# Tuning a minibinder against a plasmid maintenance system killer protein

The target is a bacterial plasmid maintenance system killer protein.

Target sequence: MDFRFSNKDLEKLYVDGKSKKYRLPNDIIDKFFARIQQIEAAKDIYDLWNDGGLNFEKLKGTESRYSMRLKLKYRLEMLIEWKNNEKSIGEFIIEEISNHYS

Starting 76-residue minibinder: MTEENKELFRKVFSTLDKNIKKLEKIGVKIEGSKFDPKKKILTIYYSKDNGEELRKILDKLFDKLGVNVKIEKRSQ

The two are predicted to dock like this:
Amino acid sequence: MDFRFSNKDLEKLYVDGKSKKYRLPNDIIDKFFARIQQIEAAKDIYDLWNDGGLNFEKLKGTESRYSMRLKLKYRLEMLIEWKNNEKSIGEFIIEEISNHYS
Amino acid sequence: MTEENKELFRKVFSTLDKNIKKLEKIGVKIEGSKFDPKKKILTIYYSKDNGEELRKILDKLFDKLGVNVKIEKRSQ
């Protein structure tokens, strides 16, 4: 499925493998890259829901915001812009790497 | 995934979205959710108090869909 970054620092982290803003352990950065590749390879949203290792989650009911596990307490957060009425195929807007599930 | 399971998935999240504001009136805050269509388990993450009442309401809401509800308290 298609994806884009909501900000330049996340894109730089993906393209260059490092960013001044995102000073993260290397294994977290590796998982960030792997998760974007999994999003790209997914045919529909059910490929992500079926992968228990992602711990894919819909956040709050009023916003189309989702998260998946990177490693430890780090999660990748995104929005999804749906392309169909069934809400099964969409473009992922990669928003943030968060660490607030202690 | 079967088309039946995909429809169940859509019904589960539609039902949850329609009822979130009512659920939060009991004093909980809904933080997130996930659904396992193979096991038919809906997990609801919540904060604040009143988890026992949340479970009772969610059990009634999803019983007719054949979905088991699991709740987990989360700090915010």

Every structure and change in binding described here is a computer prediction, with nothing measured in the lab.

## 1. Leu16→Tyr

True or false: Leu16→Tyr strengthens predicted binding. True, it improves. Leu16, on the binder's first helix, has no steady contact with the target, whereas tyrosine rests against the target's Lys58. The longer, flat side chain probably spans a gap that leucine cannot. This variant becomes the template, the design on which further swaps are made.

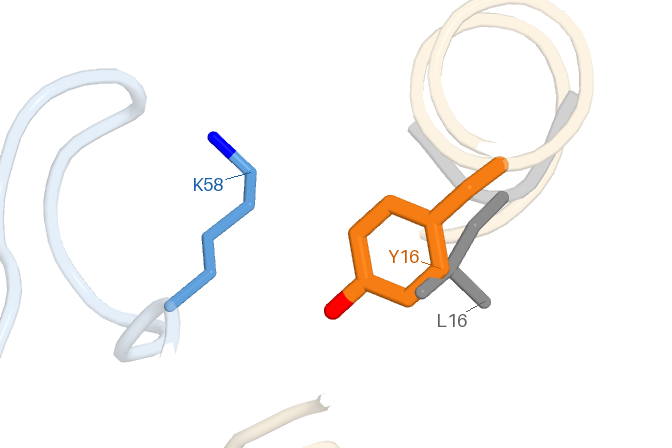
Leu16→Tyr beside the target's Lys58, with the old side chain gray, the new one orange and the target blue. Throughout, dashed lines are the polar contacts of just the one model drawn; the text counts only contacts that most of the models share.

## 2. Phe9→Asn, Arg10→Thr and Tyr45→His

Is modelled binding worse or better with Phe9→Asn, Arg10→Thr and Tyr45→His? Much worse, and the binder can no longer be placed reliably. In the template, the helix's Phe9 lies against the target's Tyr46 and Trp49, Arg10 only grazes the surface, and Tyr45 on the second strand meets the target's Glu57. Polar asparagine may suit the aromatic patch poorly, but the swaps cannot be judged separately.

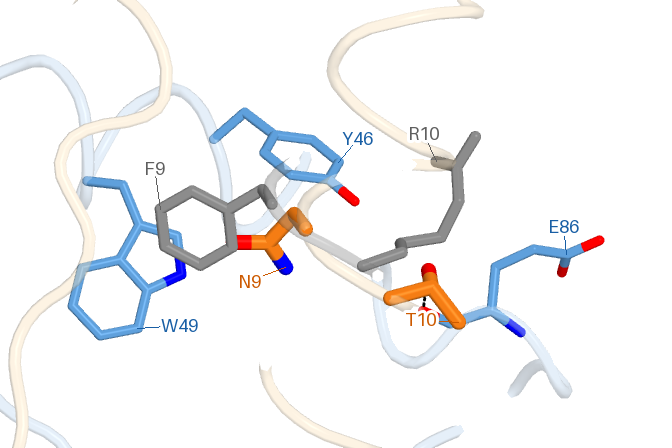
Phe9→Asn and Arg10→Thr near the target's Tyr46, Trp49 and Glu86.

## 3. Phe9→Leu, Gly32→Ser and Ser33→Ala

Assume Phe9→Leu, Gly32→Ser and Ser33→Ala are introduced. Is binding predicted to drop? No, it is predicted to rise, and all three join the template.

Leu9 keeps the target's Trp49 but lets go of Tyr46. On the binder's first strand, Gly32 only skims the target, while serine hydrogen-bonds to its Glu57 and nestles against its Leu59. Ala33 preserves a backbone hydrogen bond with the target's Lys58, and the binder's Arg10 gains bonds to the target's Tyr46 and Glu86. Serine's added contacts plausibly help, though this variant does not isolate them.

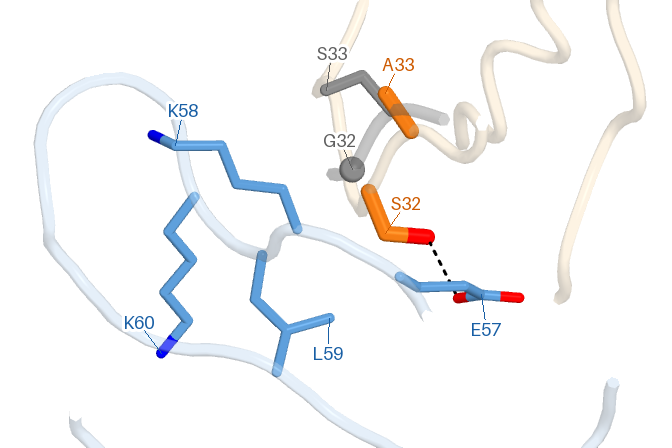
Gly32→Ser and Ser33→Ala along the target's Glu57 to Lys60.

## 4. Leu9→Ile and Ser32→Gly

What is the verdict on Leu9→Ile with Ser32→Gly: a help, a hindrance or neither for predicted binding? Neither, really, so the template stays. Ile9 reaches the target's Tyr46 as well as Trp49, which the binder's Pro37 now also meets. Gly32, however, gives up serine's hold on the target's Glu57 and Leu59. The gains and losses may cancel.

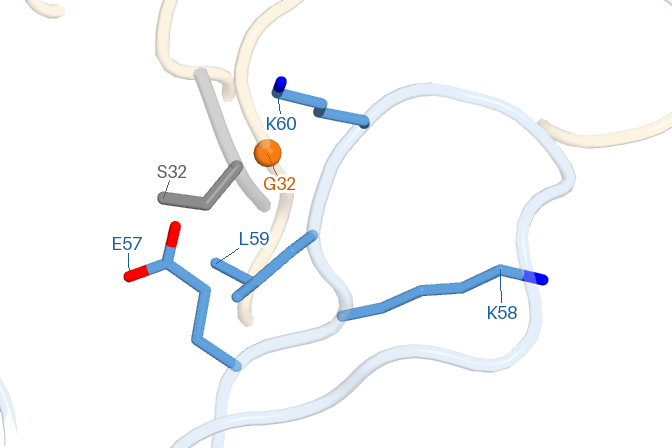
Ser32→Gly beside the target's Glu57 to Lys60.

## 5. Met1→Leu, Leu9→Lys and Phe35→Leu

True or false: Met1→Leu, Leu9→Lys and Phe35→Leu strengthen computed binding. False; it gets far weaker, and no trustworthy complex emerges. The template's Met1 touches the target's Tyr46 and Asn50, while Leu9 covers the target's Trp49 and Phe35 just brushes it. Burying a lysine charge against that ring could be costly, although the other swaps may contribute.

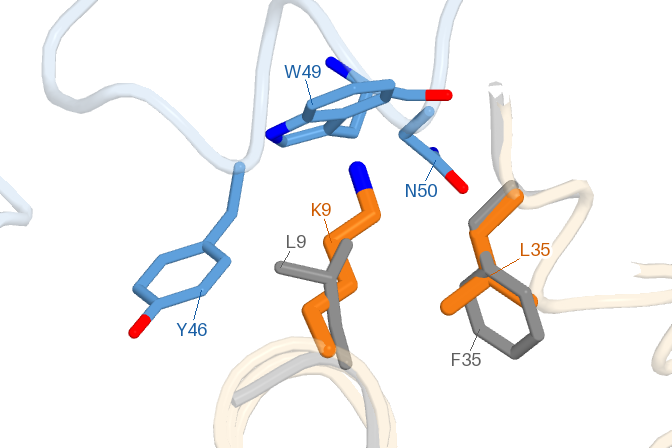
Leu9→Lys and Phe35→Leu, overlaid on the template's pose, near the target's Tyr46, Trp49 and Asn50.

## 6. Lys6→Trp, Ile20→Thr and Ala33→Asp

Is predicted binding worse or better with Lys6→Trp, Ile20→Thr and Ala33→Asp? Far worse, leaving the binder's position uncertain. In the template, Lys6 and Ile20 on the helix meet the target's Tyr46 and Gly61 respectively, and Ala33 pairs with the backbone of the target's Lys58. Extra bulk, a lost nonpolar contact or a charge on the paired strand could each be responsible.

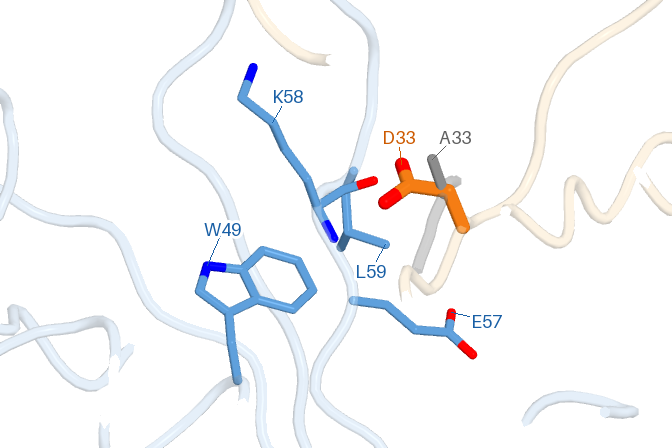
Ala33→Asp, overlaid on the template's pose, with the target's Trp49 and Glu57 to Leu59.

## 7. Glu31→Val

Suppose Glu31→Val is made. Is binding expected to drop? No, it is expected to rise, and Val31 is carried forward. Both residues make the same backbone hydrogen bond with the target's Lys60, while the binder's Lys34 shifts from the target's Glu57 to its Asn55. These contacts do not clearly explain the gain. Valine favors strands, so it may steady this one.

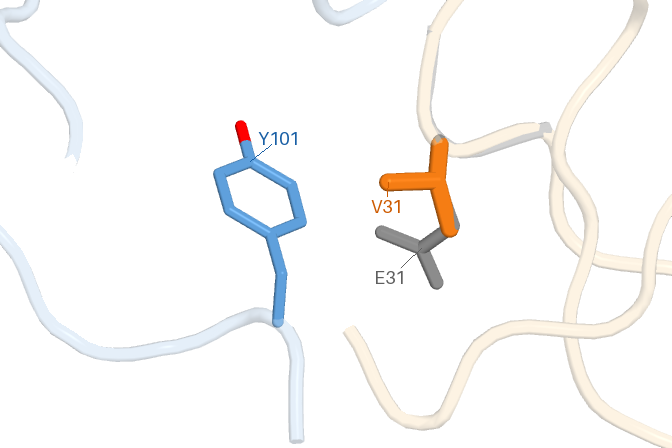
Glu31→Val with the target's Tyr101.

## 8. Lys6→Trp, Leu9→Trp and Ser32→His

Are Lys6→Trp, Leu9→Trp and Ser32→His a help, a hindrance or neither for modelled binding? A major hindrance, with no dependable binding arrangement. All three enlarge residues that already touch the target: Lys6 at its Tyr46, Leu9 at its Trp49, and Ser32 at its Glu57 and Leu59. Crowding is a reasonable guess.

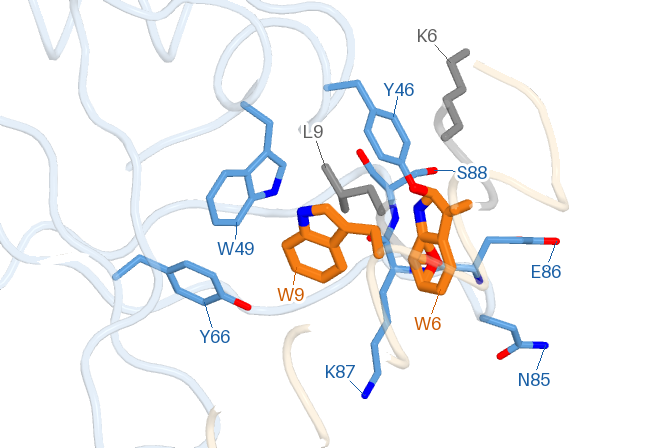
Lys6→Trp and Leu9→Trp among target residues including Tyr46, Trp49 and Glu86.

## 9. Met1→Tyr and Phe13→Val

True or false: Met1→Tyr with Phe13→Val improves predicted binding. False; it falls sharply. At the binder's tip, Tyr1 loses methionine's contacts with the target's Tyr46 and Asn50. On the helix, Phe13 spans the target's Trp49 and Lys58, but the shorter valine reaches only Lys58. Both swaps thus withdraw from the aromatic patch, and a new salt bridge from Lys6 to the target's Asp44 apparently cannot compensate.

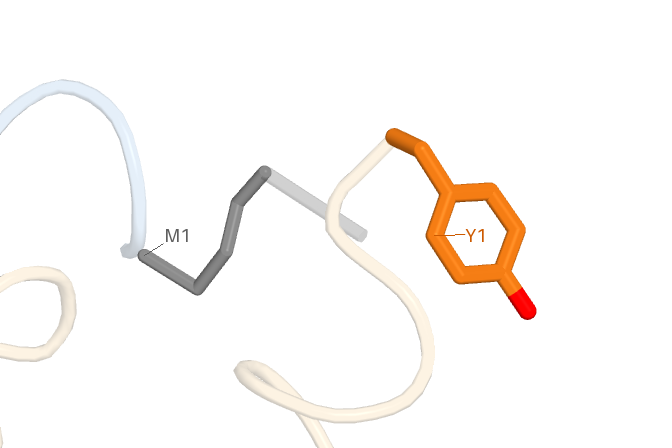
Met1→Tyr, with the old binder overlaid on the new pose and no target residue close enough to draw.

## 10. Ser32→Gly

Is computed binding worse or better with Ser32→Gly alone? Worse. Without a side chain, this strand position loses its hydrogen bond to the target's Glu57 and its snug fit against Leu59. That suggests serine earns its place, and that Ile9 may offset its loss in variant 4, although the templates differ at position 31.

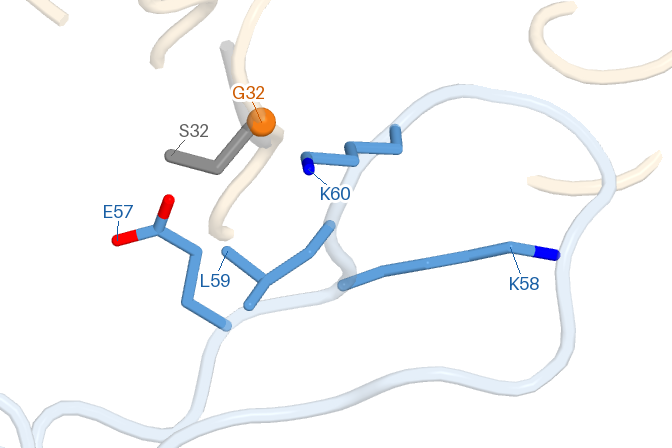
Ser32→Gly facing the target's Glu57, Lys58, Leu59 and Lys60.

## 11. Arg10→Asn and Ile20→Tyr

Assume Arg10→Asn and Ile20→Tyr go in. Is binding predicted to drop? No, it is predicted to rise, and both helix swaps enter the template.

Asn10 retains a hydrogen bond to the target's Tyr46 and also settles against it. Where Ile20 meets only the target's Gly61, tyrosine spreads across the loop from Lys60 to Thr62, a surface that probably suits a broad ring. The binder's Tyr16 also regains the target's Lys58 and bonds to the backbone of its Leu59, while Leu9 reaches the target's Tyr46. Either swap, or both, could drive the gain.

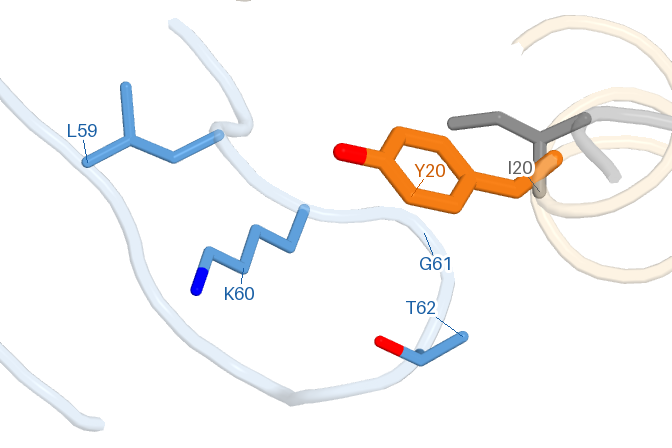
Ile20→Tyr beside the target's Leu59 to Thr62.

## 12. Ala33→Gly

What is the verdict on Ala33→Gly: help, hindrance or neither? A large hindrance to predicted binding. The backbone bond to the target's Lys58 survives, but Tyr16 loses the target's Lys58 and Leu59, and Leu9 slips off the target's Tyr46. Glycine's flexibility may loosen the strand, or the missing methyl group may change how the helix sits.

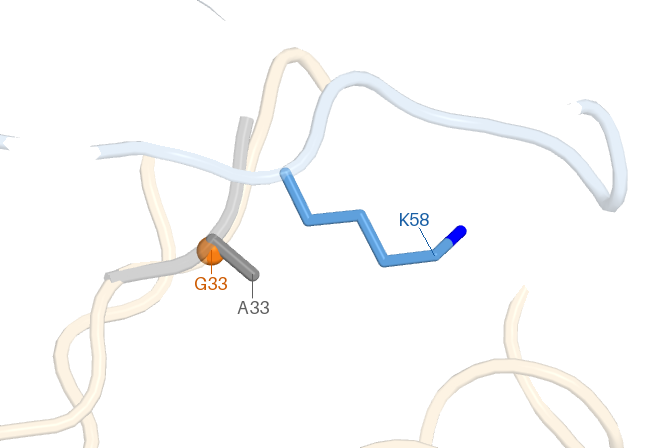
Ala33→Gly next to the target's Lys58.

## 13. Tyr16→Trp and Ser32→Asp

True or false: Tyr16→Trp with Ser32→Asp strengthens modelled binding. False; it is much weaker, and the binder finds no convincing placement. Tryptophan lacks the hydroxyl that Tyr16 probably offers to the backbone of the target's Leu59. Aspartate puts a negative charge where Ser32 bonds to the target's negative Glu57. Either change could be damaging.

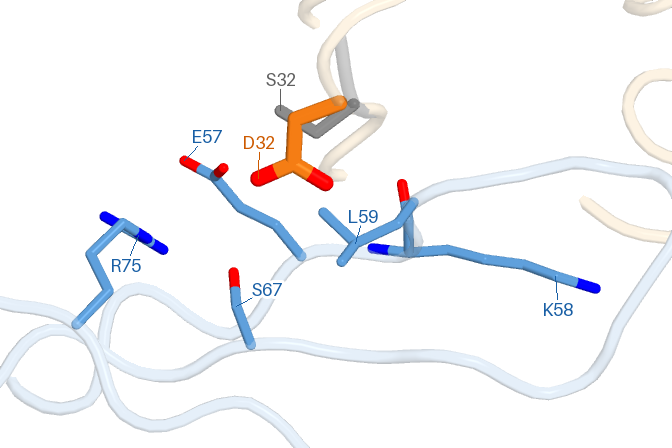
Ser32→Asp, overlaid on the template's pose, near target residues including Glu57, Leu59 and Arg75.

## 14. Lys6→Phe, Phe13→Trp and Lys34→Gln

Is predicted binding worse or better with Lys6→Phe, Phe13→Trp and Lys34→Gln? Far worse. Phe6 extends beyond the target's Tyr46 to its Asp44, Ile45 and Ser88, and Trp13 keeps phenylalanine's partners. However, Gln34 on the strand largely leaves the target's Glu57, Asn10 loses the target's Tyr46, and Met1 loses its Asn50 contact. The larger rings may gain their contacts at the expense of more useful ones.

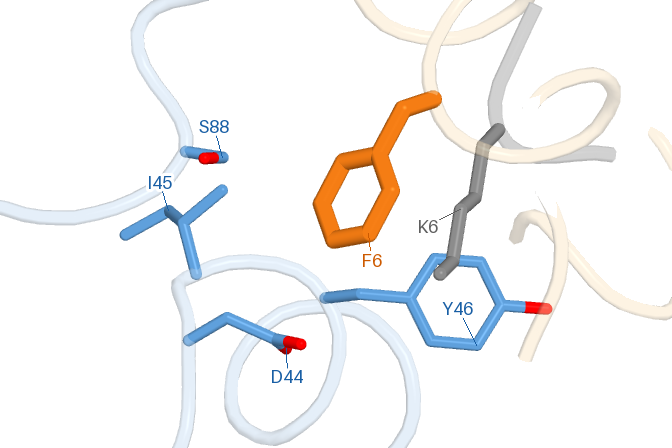
Lys6→Phe with the target's Asp44, Ile45, Tyr46 and Ser88.

## 15. Arg74→Ile

Suppose Arg74→Ile is introduced. Is binding expected to drop? Yes, it is. From a loop near the binder's end, Arg74 forms a salt bridge with the target's Glu57 and a hydrogen bond with its Tyr101. Short, nonpolar isoleucine makes no lasting contact. Arginine's bonds seem to outweigh any repulsion from the target's nearby Arg75.

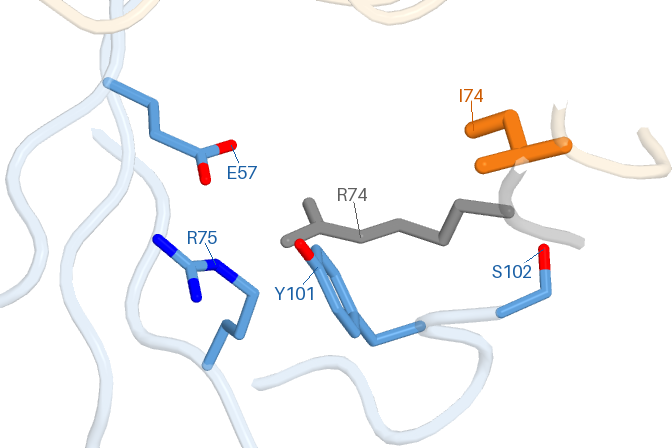
Arg74→Ile near the target's Glu57, Arg75, Tyr101 and Ser102.

## 16. Ala33→Ser

Is Ala33→Ser a help, a hindrance or neither for computed binding? A hindrance. The strand still pairs with the target's Lys58, but Tyr16 loses its hold on the target's Lys58, Leu59 and Gly61. Since glycine and serine both disturb Tyr16, alanine's small nonpolar side chain probably helps seat the binder's helix.

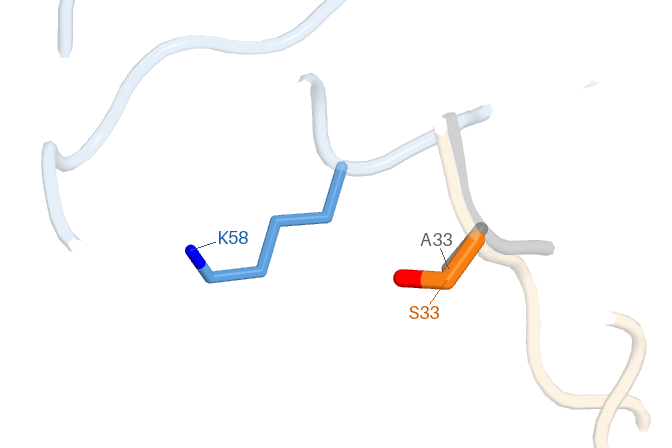
Ala33→Ser next to the target's Lys58.

## 17. Lys34→Glu and Ser75→Glu

True or false: Lys34→Glu with Ser75→Glu strengthens predicted binding. False; it is essentially unchanged, and the template stands. Glu34 gains a hydrogen bond to the target's Asn55 but brings a like charge near its Glu57, perhaps an even trade. In the binder's final loop, Ser75 only grazes the target's His100 and Tyr101, so glutamate has little contact to lose.

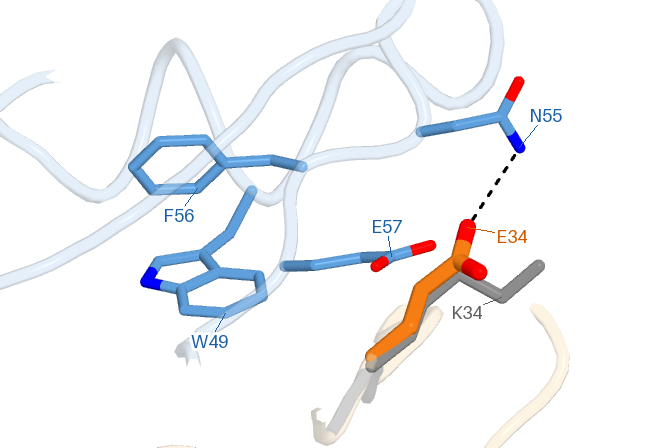
Lys34→Glu with the target's Trp49, Asn55, Phe56 and Glu57.

## 18. Lys6→Leu

Is modelled binding worse or better with Lys6→Leu? Worse. Leucine keeps the target's Tyr46 and adds its Asp44 and Ser88, but the binder's Asn10 and Met1 lose the target's Tyr46 and Asn50 respectively. The same losses accompany Phe6 in variant 14. A greasy residue here may shift the helix, and lysine may better suit the acidic Asp44 nearby.

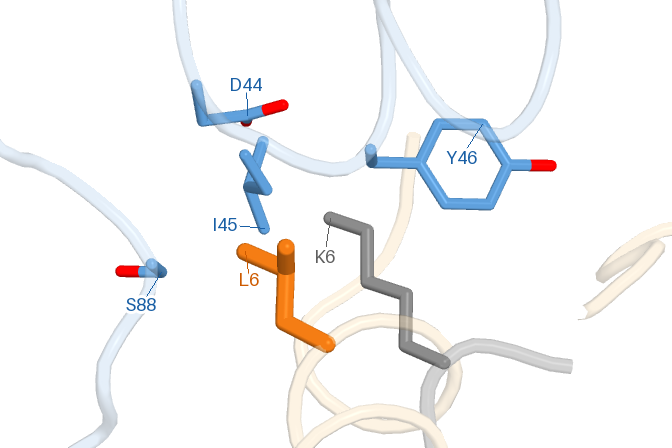
Lys6→Leu with the target's Asp44, Ile45, Tyr46 and Ser88.

## 19. Val31→Ile

Assume Val31→Ile is made. Is binding predicted to drop? No, it is predicted to stay level, and valine remains. Both residues favor strands and here only brush the target's Leu59, so the extra carbon seems to have little to do.

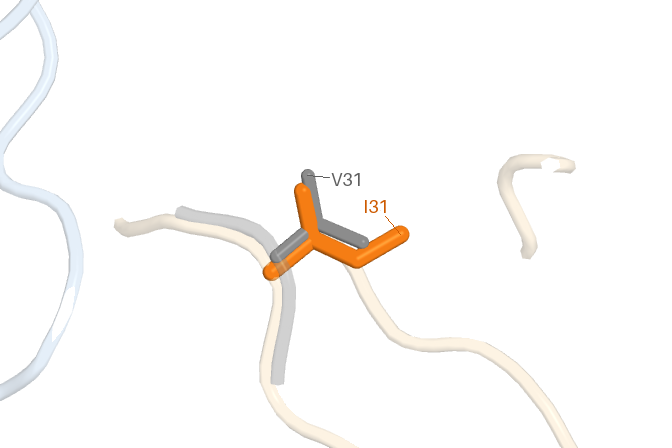
Val31→Ile, with no target residue close enough to draw.

## What this target wants from a binder

The best design is variant 11, with far better predicted binding than the start. It carries Phe9→Leu, Arg10→Asn, Leu16→Tyr, Ile20→Tyr, Glu31→Val, Gly32→Ser and Ser33→Ala.

Final sequence: MTEENKELLNKVFSTYDKNYKKLEKIGVKIVSAKFDPKKKILTIYYSKDNGEELRKILDKLFDKLGVNVKIEKRSQ

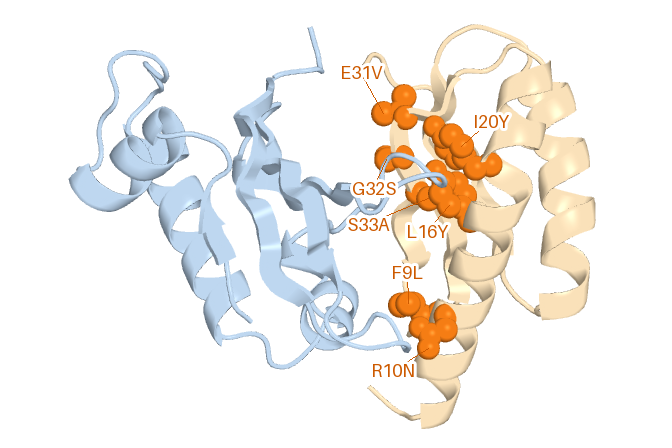
The final complex, with the target pale blue, the binder pale orange and side chains that differ from the start as orange spheres.

The predictions favor a binder helix that covers the target's Tyr46 and Trp49 with nonpolar Leu9 and Phe13, flanked by Met1, Lys6 and a hydrogen-bonding Asn10. Farther along, they favor tyrosines at binder positions 16 and 20 against the target's Lys58 to Thr62 loop, where the binder's Asp17 adds a salt bridge. Of these two tyrosines, only Tyr16 is tested alone.

On the binder's first strand, they favor valine or isoleucine at 31, a small hydrogen-bonding serine at 32, and alanine at 33, whose backbone pairs with the target's Lys58. A long, positive Arg74 on the binder engages the target's Glu57 and Tyr101.

The single swaps to avoid, by these predictions, are glycine at 32 or 33, serine at 33, leucine at 6 and isoleucine at 74. Variants with asparagine, lysine or tryptophan at 9, valine or tryptophan at 13, or aspartate at 32 or 33 also fare very poorly, though always alongside other swaps.